# Reading the interface between a minibinder and an EAL domain

The starting design is a 65-residue minibinder that lays two helices against an EAL domain-containing protein from Acidobacteriota. Every structure and every statement about binding here comes from computation, not measurement.

Target sequence: MNSAILDSILSGNRPAVTFAHPIVELKAGHTVARELLTRFHVDGGGMRTVGDLLTDTSLSPESRVRLDLLCLEAVFTALERHPVTDHLLFVNLAPLTLEHPGFWKRLEPWLWHLSIPPHRVVLEITESFGGMDPSRLEASARRLRDLGLRIAVDDLGSGIASLAHMSRLSPDFFKVDRSLVAGVDRRPYQAALLNALAHFASRMRVGYIVEGIETGAELQAVIDADVPWGQGFIFGEPEPMVLP

Starting design: MRRRRDDDDDDEIIIALLKRLLKVQDQLREVEGGDDDDETRRERRRLERRFDRIFAKLMRAMARR

Structure prediction before any mutation:
Amino acid sequence: MNSAILDSILSGNRPAVTFAHPIVELKAGHTVARELLTRFHVDGGGMRTVGDLLTDTSLSPESRVRLDLLCLEAVFTALERHPVTDHLLFVNLAPLTLEHPGFWKRLEPWLWHLSIPPHRVVLEITESFGGMDPSRLEASARRLRDLGLRIAVDDLGSGIASLAHMSRLSPDFFKVDRSLVAGVDRRPYQAALLNALAHFASRMRVGYIVEGIETGAELQAVIDADVPWGQGFIFGEPEPMVLP
Amino acid sequence: MRRRRDDDDDDEIIIALLKRLLKVQDQLREVEGGDDDDETRRERRRLERRFDRIFAKLMRAMARR
Repeated sequence: MNSAILDSILSGNRPAVTFAHPIVELKAGHTVARELLTRFHVDGGGMRTVGDLLTDTSLSPESRVRLDLLCLEAVFTALERHPVTDHLLFVNLAPLTLEHPGFWKRLEPWLWHLSIPPHRVVLEITESFGGMDPSRLEASARRLRDLGLRIAVDDLGSGIASLAHMSRLSPDFFKVDRSLVAGVDRRPYQAALLNALAHFASRMRVGYIVEGIETGAELQAVIDADVPWGQGFIFGEPEPMVLP
Repeated sequence: MRRRRDDDDDDEIIIALLKRLLKVQDQLREVEGGDDDDETRRERRRLERRFDRIFAKLMRAMARR
């Protein structure tokens, strides 16, 4: 089922739709950034993200890169038309794609057509970095920053992965997933860990975002832990970007 | 630059301590789901003491320049 949908996407037969999910400055309560997400229509009227489609399906490395490049092109096309704001815009990027020449060949034209300064675009490096050459990853990160882009590291189910890459990537942000946020209002050691990460982020001058805040109790515990930015369904679900 | 290299050494220690703390937190989450028996309670207390020791080292390391 998902493989037929993926084949259709790769053949250009299912258009990408860009969604935005707010990232909130927690003490102030207002949106400071948006994560841009790509979804595709599926049979039965719903939409699914790349991650959802890949749950039971694997792609060749080349097809995976092609899919990612399609998503990135849709996002950069939406950014070309995005109203000028002072929000940061987070765009997902797989490590496999970051190391692929096809990404670099497309990146310069995408940046040339941006209607916003490149420093408002944050490339969120997702998925596992396992097996990647750390020196190549570091060089790619420097190349992105030289183009004016910012970098975030994401933790696909574990905060350990984000920390493993901090000293080499020098990212502008790191994100902590719901596994460290779920039930934090009832778990003092979990809250202490979030607070330790806030001290670390302050010392390193790196942005710190928690994901997956779902309840008011979780939100209050995250605020009490001095976490600066967060996202989650408590602030609303992702919504389609406004089209020109 | 000399200042950046000294900071890099401290940062590596801090990152290593954070990784250990994350691991202990994962272990604490695992025993939370376990039975409420003496073995589970002893393991939880062992992990709590380990968390406290690592946390204290981490806070001291971050307080140094």

On the binder's first helix, I14, I15, L18, L21 and L22 cover a hydrophobic patch formed by the target's L163, L180, L193, L197 and F200. Salt bridges flank this patch, joining binder D11 to target R203 and binder E32 to target R187. On the second helix, F51, F55, M59 and M62 follow the target helix that runs from Y189 to R203.

Each step makes replacements in the incumbent, the best design so far, and is judged against it. Residues numbered up to 65 belong to the binder, and all higher numbers to the target.

## Step 1: L21T and Q25M

What happens when L21T and Q25M are made together in the first helix?

Result: Predicted affinity is far lower, and the starting design remains the incumbent. L21 and Q25 both rest on the target's L193, and Q25 also hydrogen-bonds to Q190. The variant has no reliable modelled placement, so its contacts are unknown. Threonine offers less hydrophobic surface than leucine, and methionine lacks glutamine's amide. Either loss could matter.

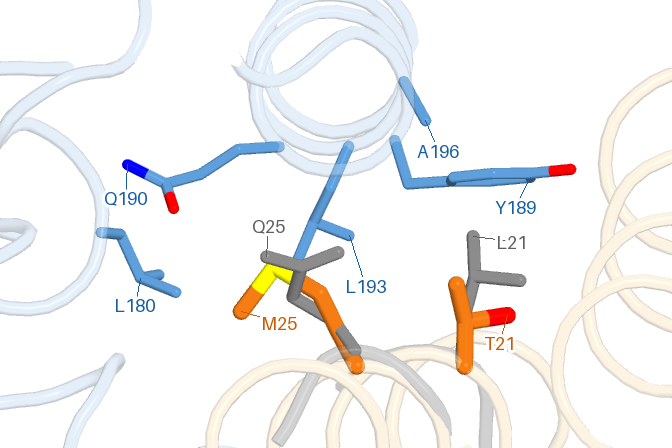
Q25M and L21T near the target's Y189, Q190 and L193, with old side chains in gray, new ones in orange and target residues in blue. Each close-up shows one of several predicted models, with close polar atoms joined by dashes; the text follows the consensus of the predictions, so the two can differ.

## Step 2: R4K

What does R4K do near the binder's N-terminus?

Result: The predicted effect is positive, and K4 joins the incumbent. Both side chains are positively charged and neither keeps a steady hold on the target, so the contacts do not explain the gain.

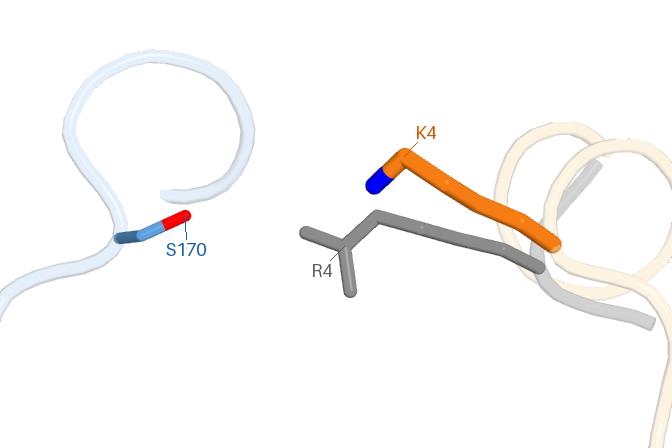
R4K, shown with the target's S170.

## Step 3: F51L and R65E

How does the binder fare with F51L in the second helix and R65E at its C-terminus?

Result: By the model, it is much less likely to bind, and both replacements are dropped. F51 lies against the target's Y189, A192 and L193, while R65 touches the like-charged R203. The variant cannot be placed with confidence. Glutamate should suit a neighboring arginine, which casts suspicion on the lost aromatic ring, though the pair does not isolate it.

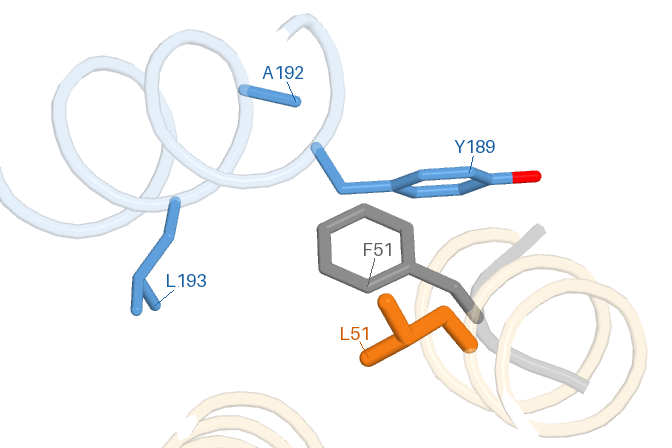
F51L beside the target's Y189, A192 and L193.

## Step 4: Q25F and A61L

What follows from the larger hydrophobic side chains of Q25F and A61L?

Result: Predicted affinity is lower, so the incumbent stays. F25 keeps glutamine's contacts with Q190 and L193 and also reaches L180 and Y189. Position 61 only grazes R203 with either residue. Elsewhere, binder L18 loses L197 and M59 loses A196, suggesting that the added bulk gains local contact at the cost of the wider fit.

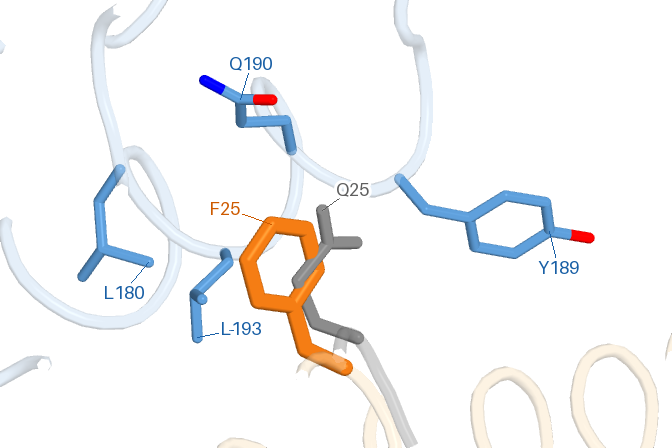
Q25F among the target's L180, Y189, Q190 and L193.

## Step 5: R29L and E48V

What if R29L and E48V exchange two charged residues for hydrophobic ones?

Result: The predicted effect is strongly negative, and neither is kept. R29 hydrogen-bonds to Q190 and the backbone of S179, despite lying against the like-charged R187. L29 retains only the R187 contact, and the short V48 loses the contact E48 makes with Y189. Farther along, binder F55 and M59 come away from A196, and M62 no longer nestles against R203. Losing polar anchors and reach at one end may loosen the whole second helix.

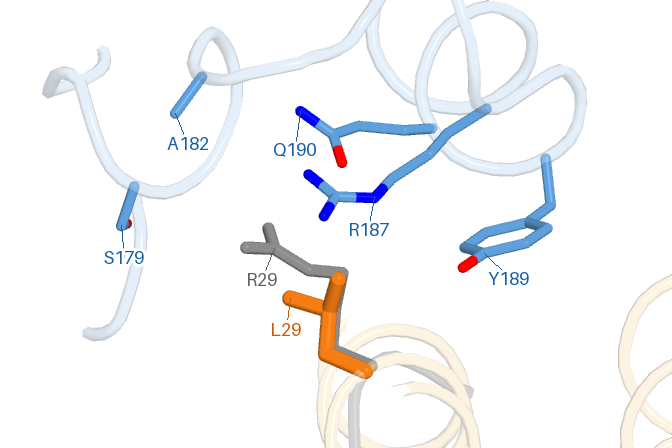
R29L with the target's S179, R187, Y189 and Q190.

## Step 6: R29H and F51I

How does the model respond to R29H combined with F51I?

Result: Binding is predicted to be much less likely, leaving the incumbent unchanged. No dependable pose emerges. Histidine is shorter than the arginine that reaches S179 and Q190, and isoleucine lacks the flat ring that meets Y189, A192 and L193. The echo of step 3 suggests that position 51 prefers an aromatic residue, although both steps carry a second replacement.

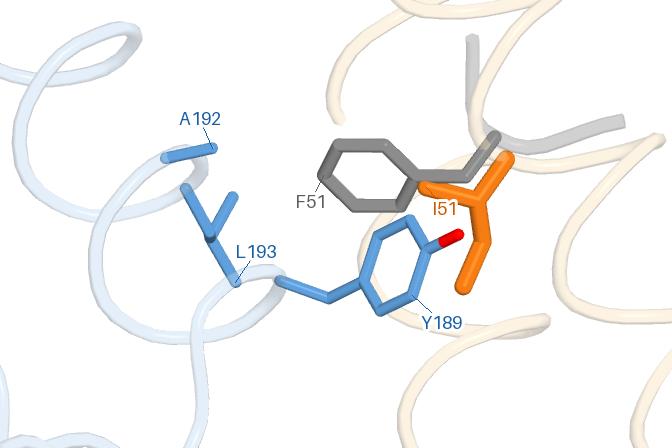
F51I next to the target's Y189, A192 and L193.

## Step 7: E48K and F55Y

What do E48K and F55Y do to the second helix's hold on the target?

Result: Predicted affinity is higher, and both pass into the incumbent. K48 lies against Y189 just as glutamate does, so this contact appears to depend more on length than charge. Y55 preserves the ring's contacts with A192 and A196, and its hydroxyl adds a hydrogen bond to N195. That bond is a plausible source of the gain, but the charge reversal may contribute too.

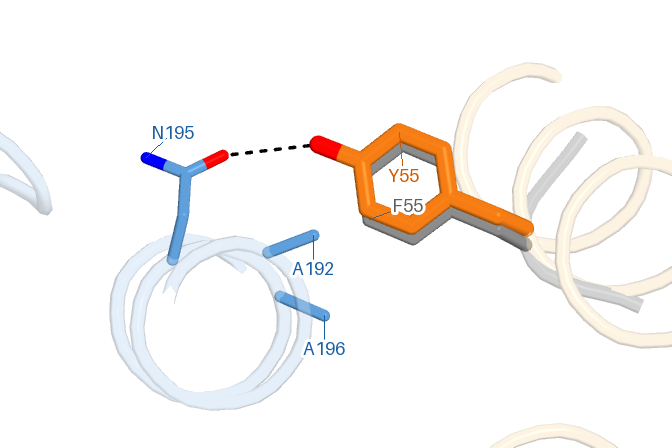
F55Y with the target's A192, N195 and A196.

## Step 8: M62F

What changes when M62F puts a ring near the end of the second helix?

Result: Predicted affinity is about the same, and M62 stays. Both residues touch H199, F200 and R203. With phenylalanine, the backbone hydrogen bond to R203 disappears while binder L18 gains contact with A196. The site seems to accept either large hydrophobic side chain.

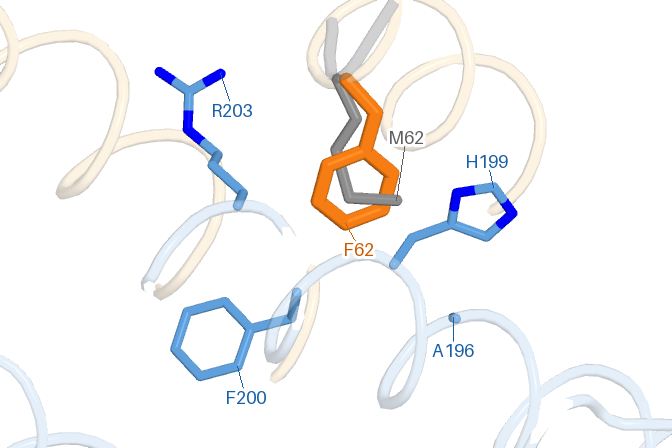
M62F against the target's H199, F200 and R203.

## Step 9: D7Q and I14Y

How do D7Q and I14Y affect the early part of the first helix?

Result: The variant is less likely to bind, by the model, and is set aside. Q7 gives up aspartate's faint contact with R203. Y14 still touches F200 and R203 and adds a hydrogen bond to the latter, while binder L18 picks up A196. However, D11 loses its salt bridge to R203 and L21 leaves L193. The new hydrogen bond may not repay these disturbances.

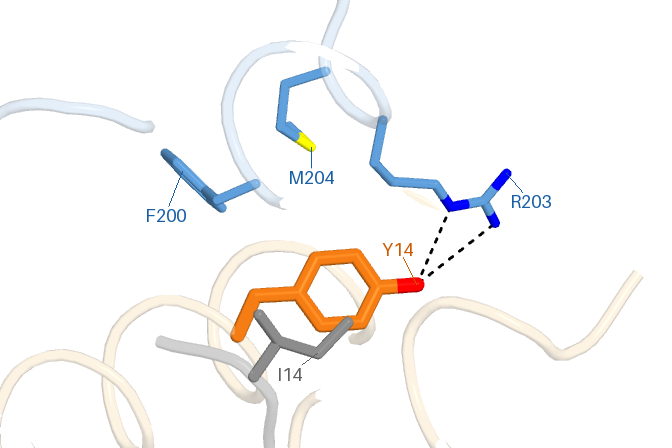
I14Y near the target's F200, R203 and M204.

## Step 10: L22R and M62Y

What is the effect of L22R together with M62Y?

Result: Predicted affinity falls sharply, and the incumbent holds. L22 sits against the hydrophobic I160 and L180, and M62 against H199, F200 and R203. The model finds no trustworthy arrangement for the variant. Since position 62 tolerates a ring in step 8, burying a charge at 22 is the likelier problem, although tyrosine's hydroxyl is not tested separately.

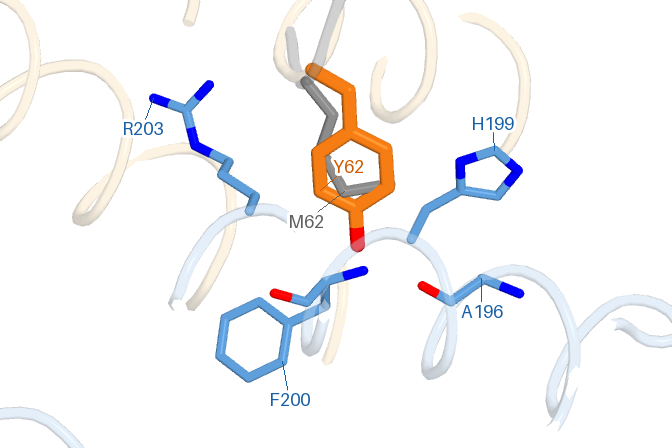
M62Y near the target's H199, F200 and R203, with the variant laid onto the earlier design's pose.

## Step 11: I14L and L58I

Does swapping isomers, with I14L and L58I, make a difference?

Result: The predicted effect is negative, so neither is carried forward. L14 meets F200 and R203 as isoleucine does, while I58 loses leucine's light touch on A196. Binder L18 gains A196 and L22 gains L163, but M62 loses its backbone hydrogen bond to R203. That bond also vanishes in step 8 at no clear cost, so the contacts give no firm explanation.

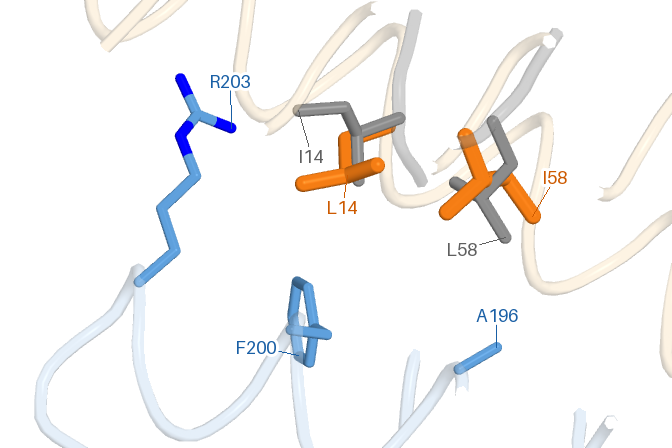
I14L and L58I with the target's A196, F200 and R203.

## Step 12: Q25H and R29E

What comes of pairing Q25H with the charge reversal R29E?

Result: The predicted effect is roughly neutral, and the incumbent is retained. H25 matches glutamine's contacts with Q190 and L193. E29 trades arginine's hydrogen bond to the S179 backbone for a salt bridge with R187, but binder E32 loses its own bridge to that residue. R187 appears simply to change partners.

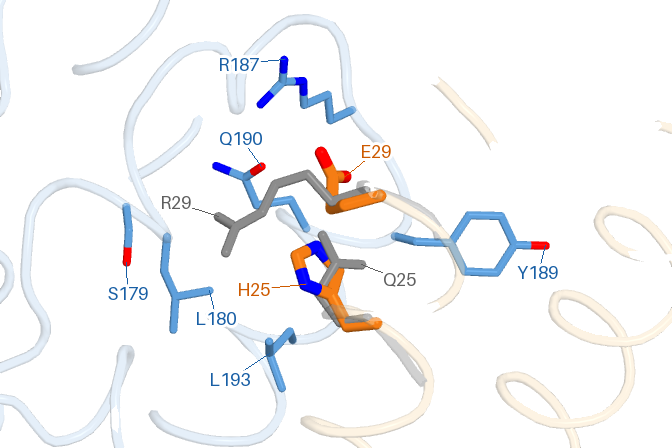
Q25H and R29E near the target's S179, R187, Q190 and L193.

## Step 13: D11N

What happens when D11N removes a negative charge beside the target's R203?

Result: By the model, binding is about as likely as before, and D11 remains. Asparagine keeps the contact with M204 and forms a hydrogen bond to R203 in place of the salt bridge. A neutral polar partner seems to be enough here.

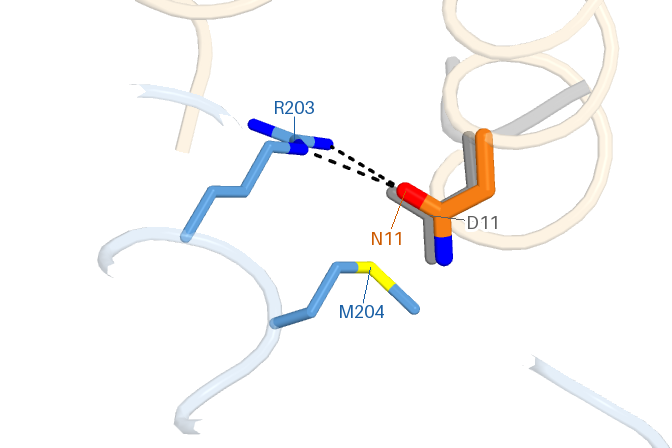
D11N beside the target's R203 and M204.

## Step 14: L22M and Q25H

How does the middle of the first helix respond to L22M and Q25H?

Result: The variant is more likely to bind, by the model, and becomes the incumbent. The flexible M22 touches L163 and L193, where leucine touches I160 and L180. H25 adds Y189 to the contacts with Q190 and L193, and binder R29 regains its contact with R187 and its hydrogen bond to Q190. The two may seat this stretch of helix better together. H25 brings no net gain alongside R29E in step 12, but neither step isolates it.

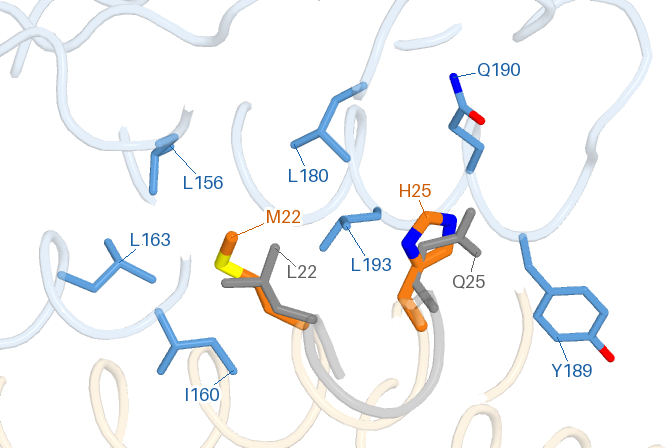
L22M and Q25H among the target's I160, L163, L180, Y189, Q190 and L193.

## Step 15: K19A

What does shortening a side chain with K19A do?

Result: Predicted affinity is essentially unchanged, and K19 stays. Lysine stretches across I160, L163 and A164, whereas alanine reaches only I160. The extra contacts apparently contribute little.

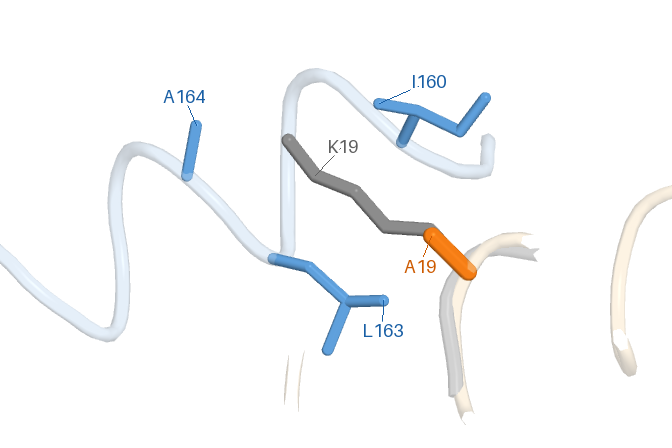
K19A with the target's I160, L163 and A164.

## Step 16: L18M and M62F

How do L18M and M62F fare on either side of the target's F200?

Result: The model predicts no clear change in binding, so neither is adopted. M18 keeps L197 and F200 and exchanges L163 for A196, while F62 keeps its neighbors but again loses the backbone bond to R203. Elsewhere, binder I15 gains M204, F51 gains L193 and D52 hydrogen-bonds to Y189. Against this, M22 loses L193, and R29 loses R187 and Q190. Gains and losses appear to balance.

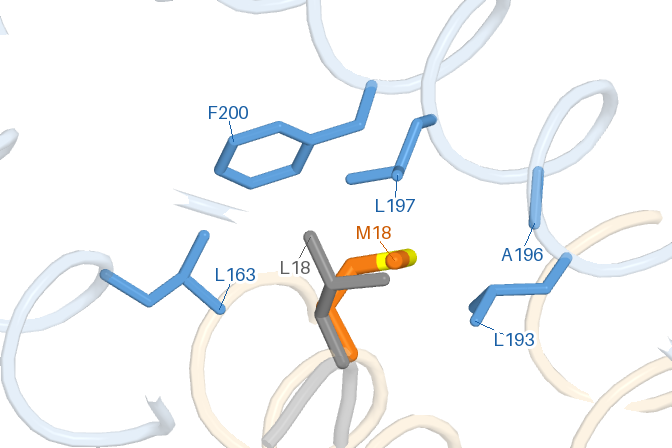
L18M among the target's L163, A196, L197 and F200.

## The final design

The best design overall comes from step 14 and carries R4K, L22M, Q25H, E48K and F55Y. Its predicted affinity is far higher than that of the starting design, and its interface is modelled with confidence.

Final design: MRRKRDDDDDDEIIIALLKRLMKVHDQLREVEGGDDDDETRRERRRLKRRFDRIYAKLMRAMARR

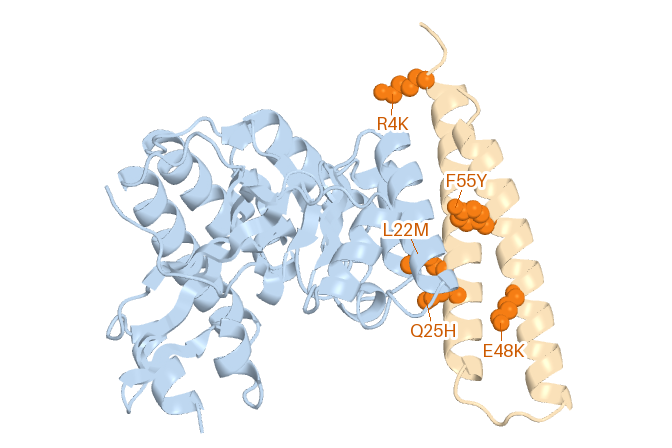
The whole final complex, with the target in pale blue, the binder in pale orange and side chains that differ from the start as orange spheres.

## What this target wants from a binder

The predictions favor a hydrophobic stripe at binder positions 14, 15, 18, 21 and 22, covering the target's L163, L193, L197 and F200. The preferred design has isoleucine at 14 and 15, leucine at 18 and 21, and methionine at 22. Along the second helix, the model favors phenylalanine at 51, tyrosine at 55 within reach of N195, and methionine or phenylalanine at 62.

At the edges, it favors polar side chains: histidine at 25 near Q190, a long charged residue at 29, lysine at 48 against Y189, and aspartate or asparagine at 11. L28, E32 and M59 also make contact but are never varied, and position 19 needs little bulk.

The predictions argue against a charge at 22, threonine at 21, an aliphatic residue at 51, and hydrophobic replacements at 25, 29 or 48. Each warning comes from paired replacements and is therefore provisional. A new local contact is best judged by what happens to the rest of the interface.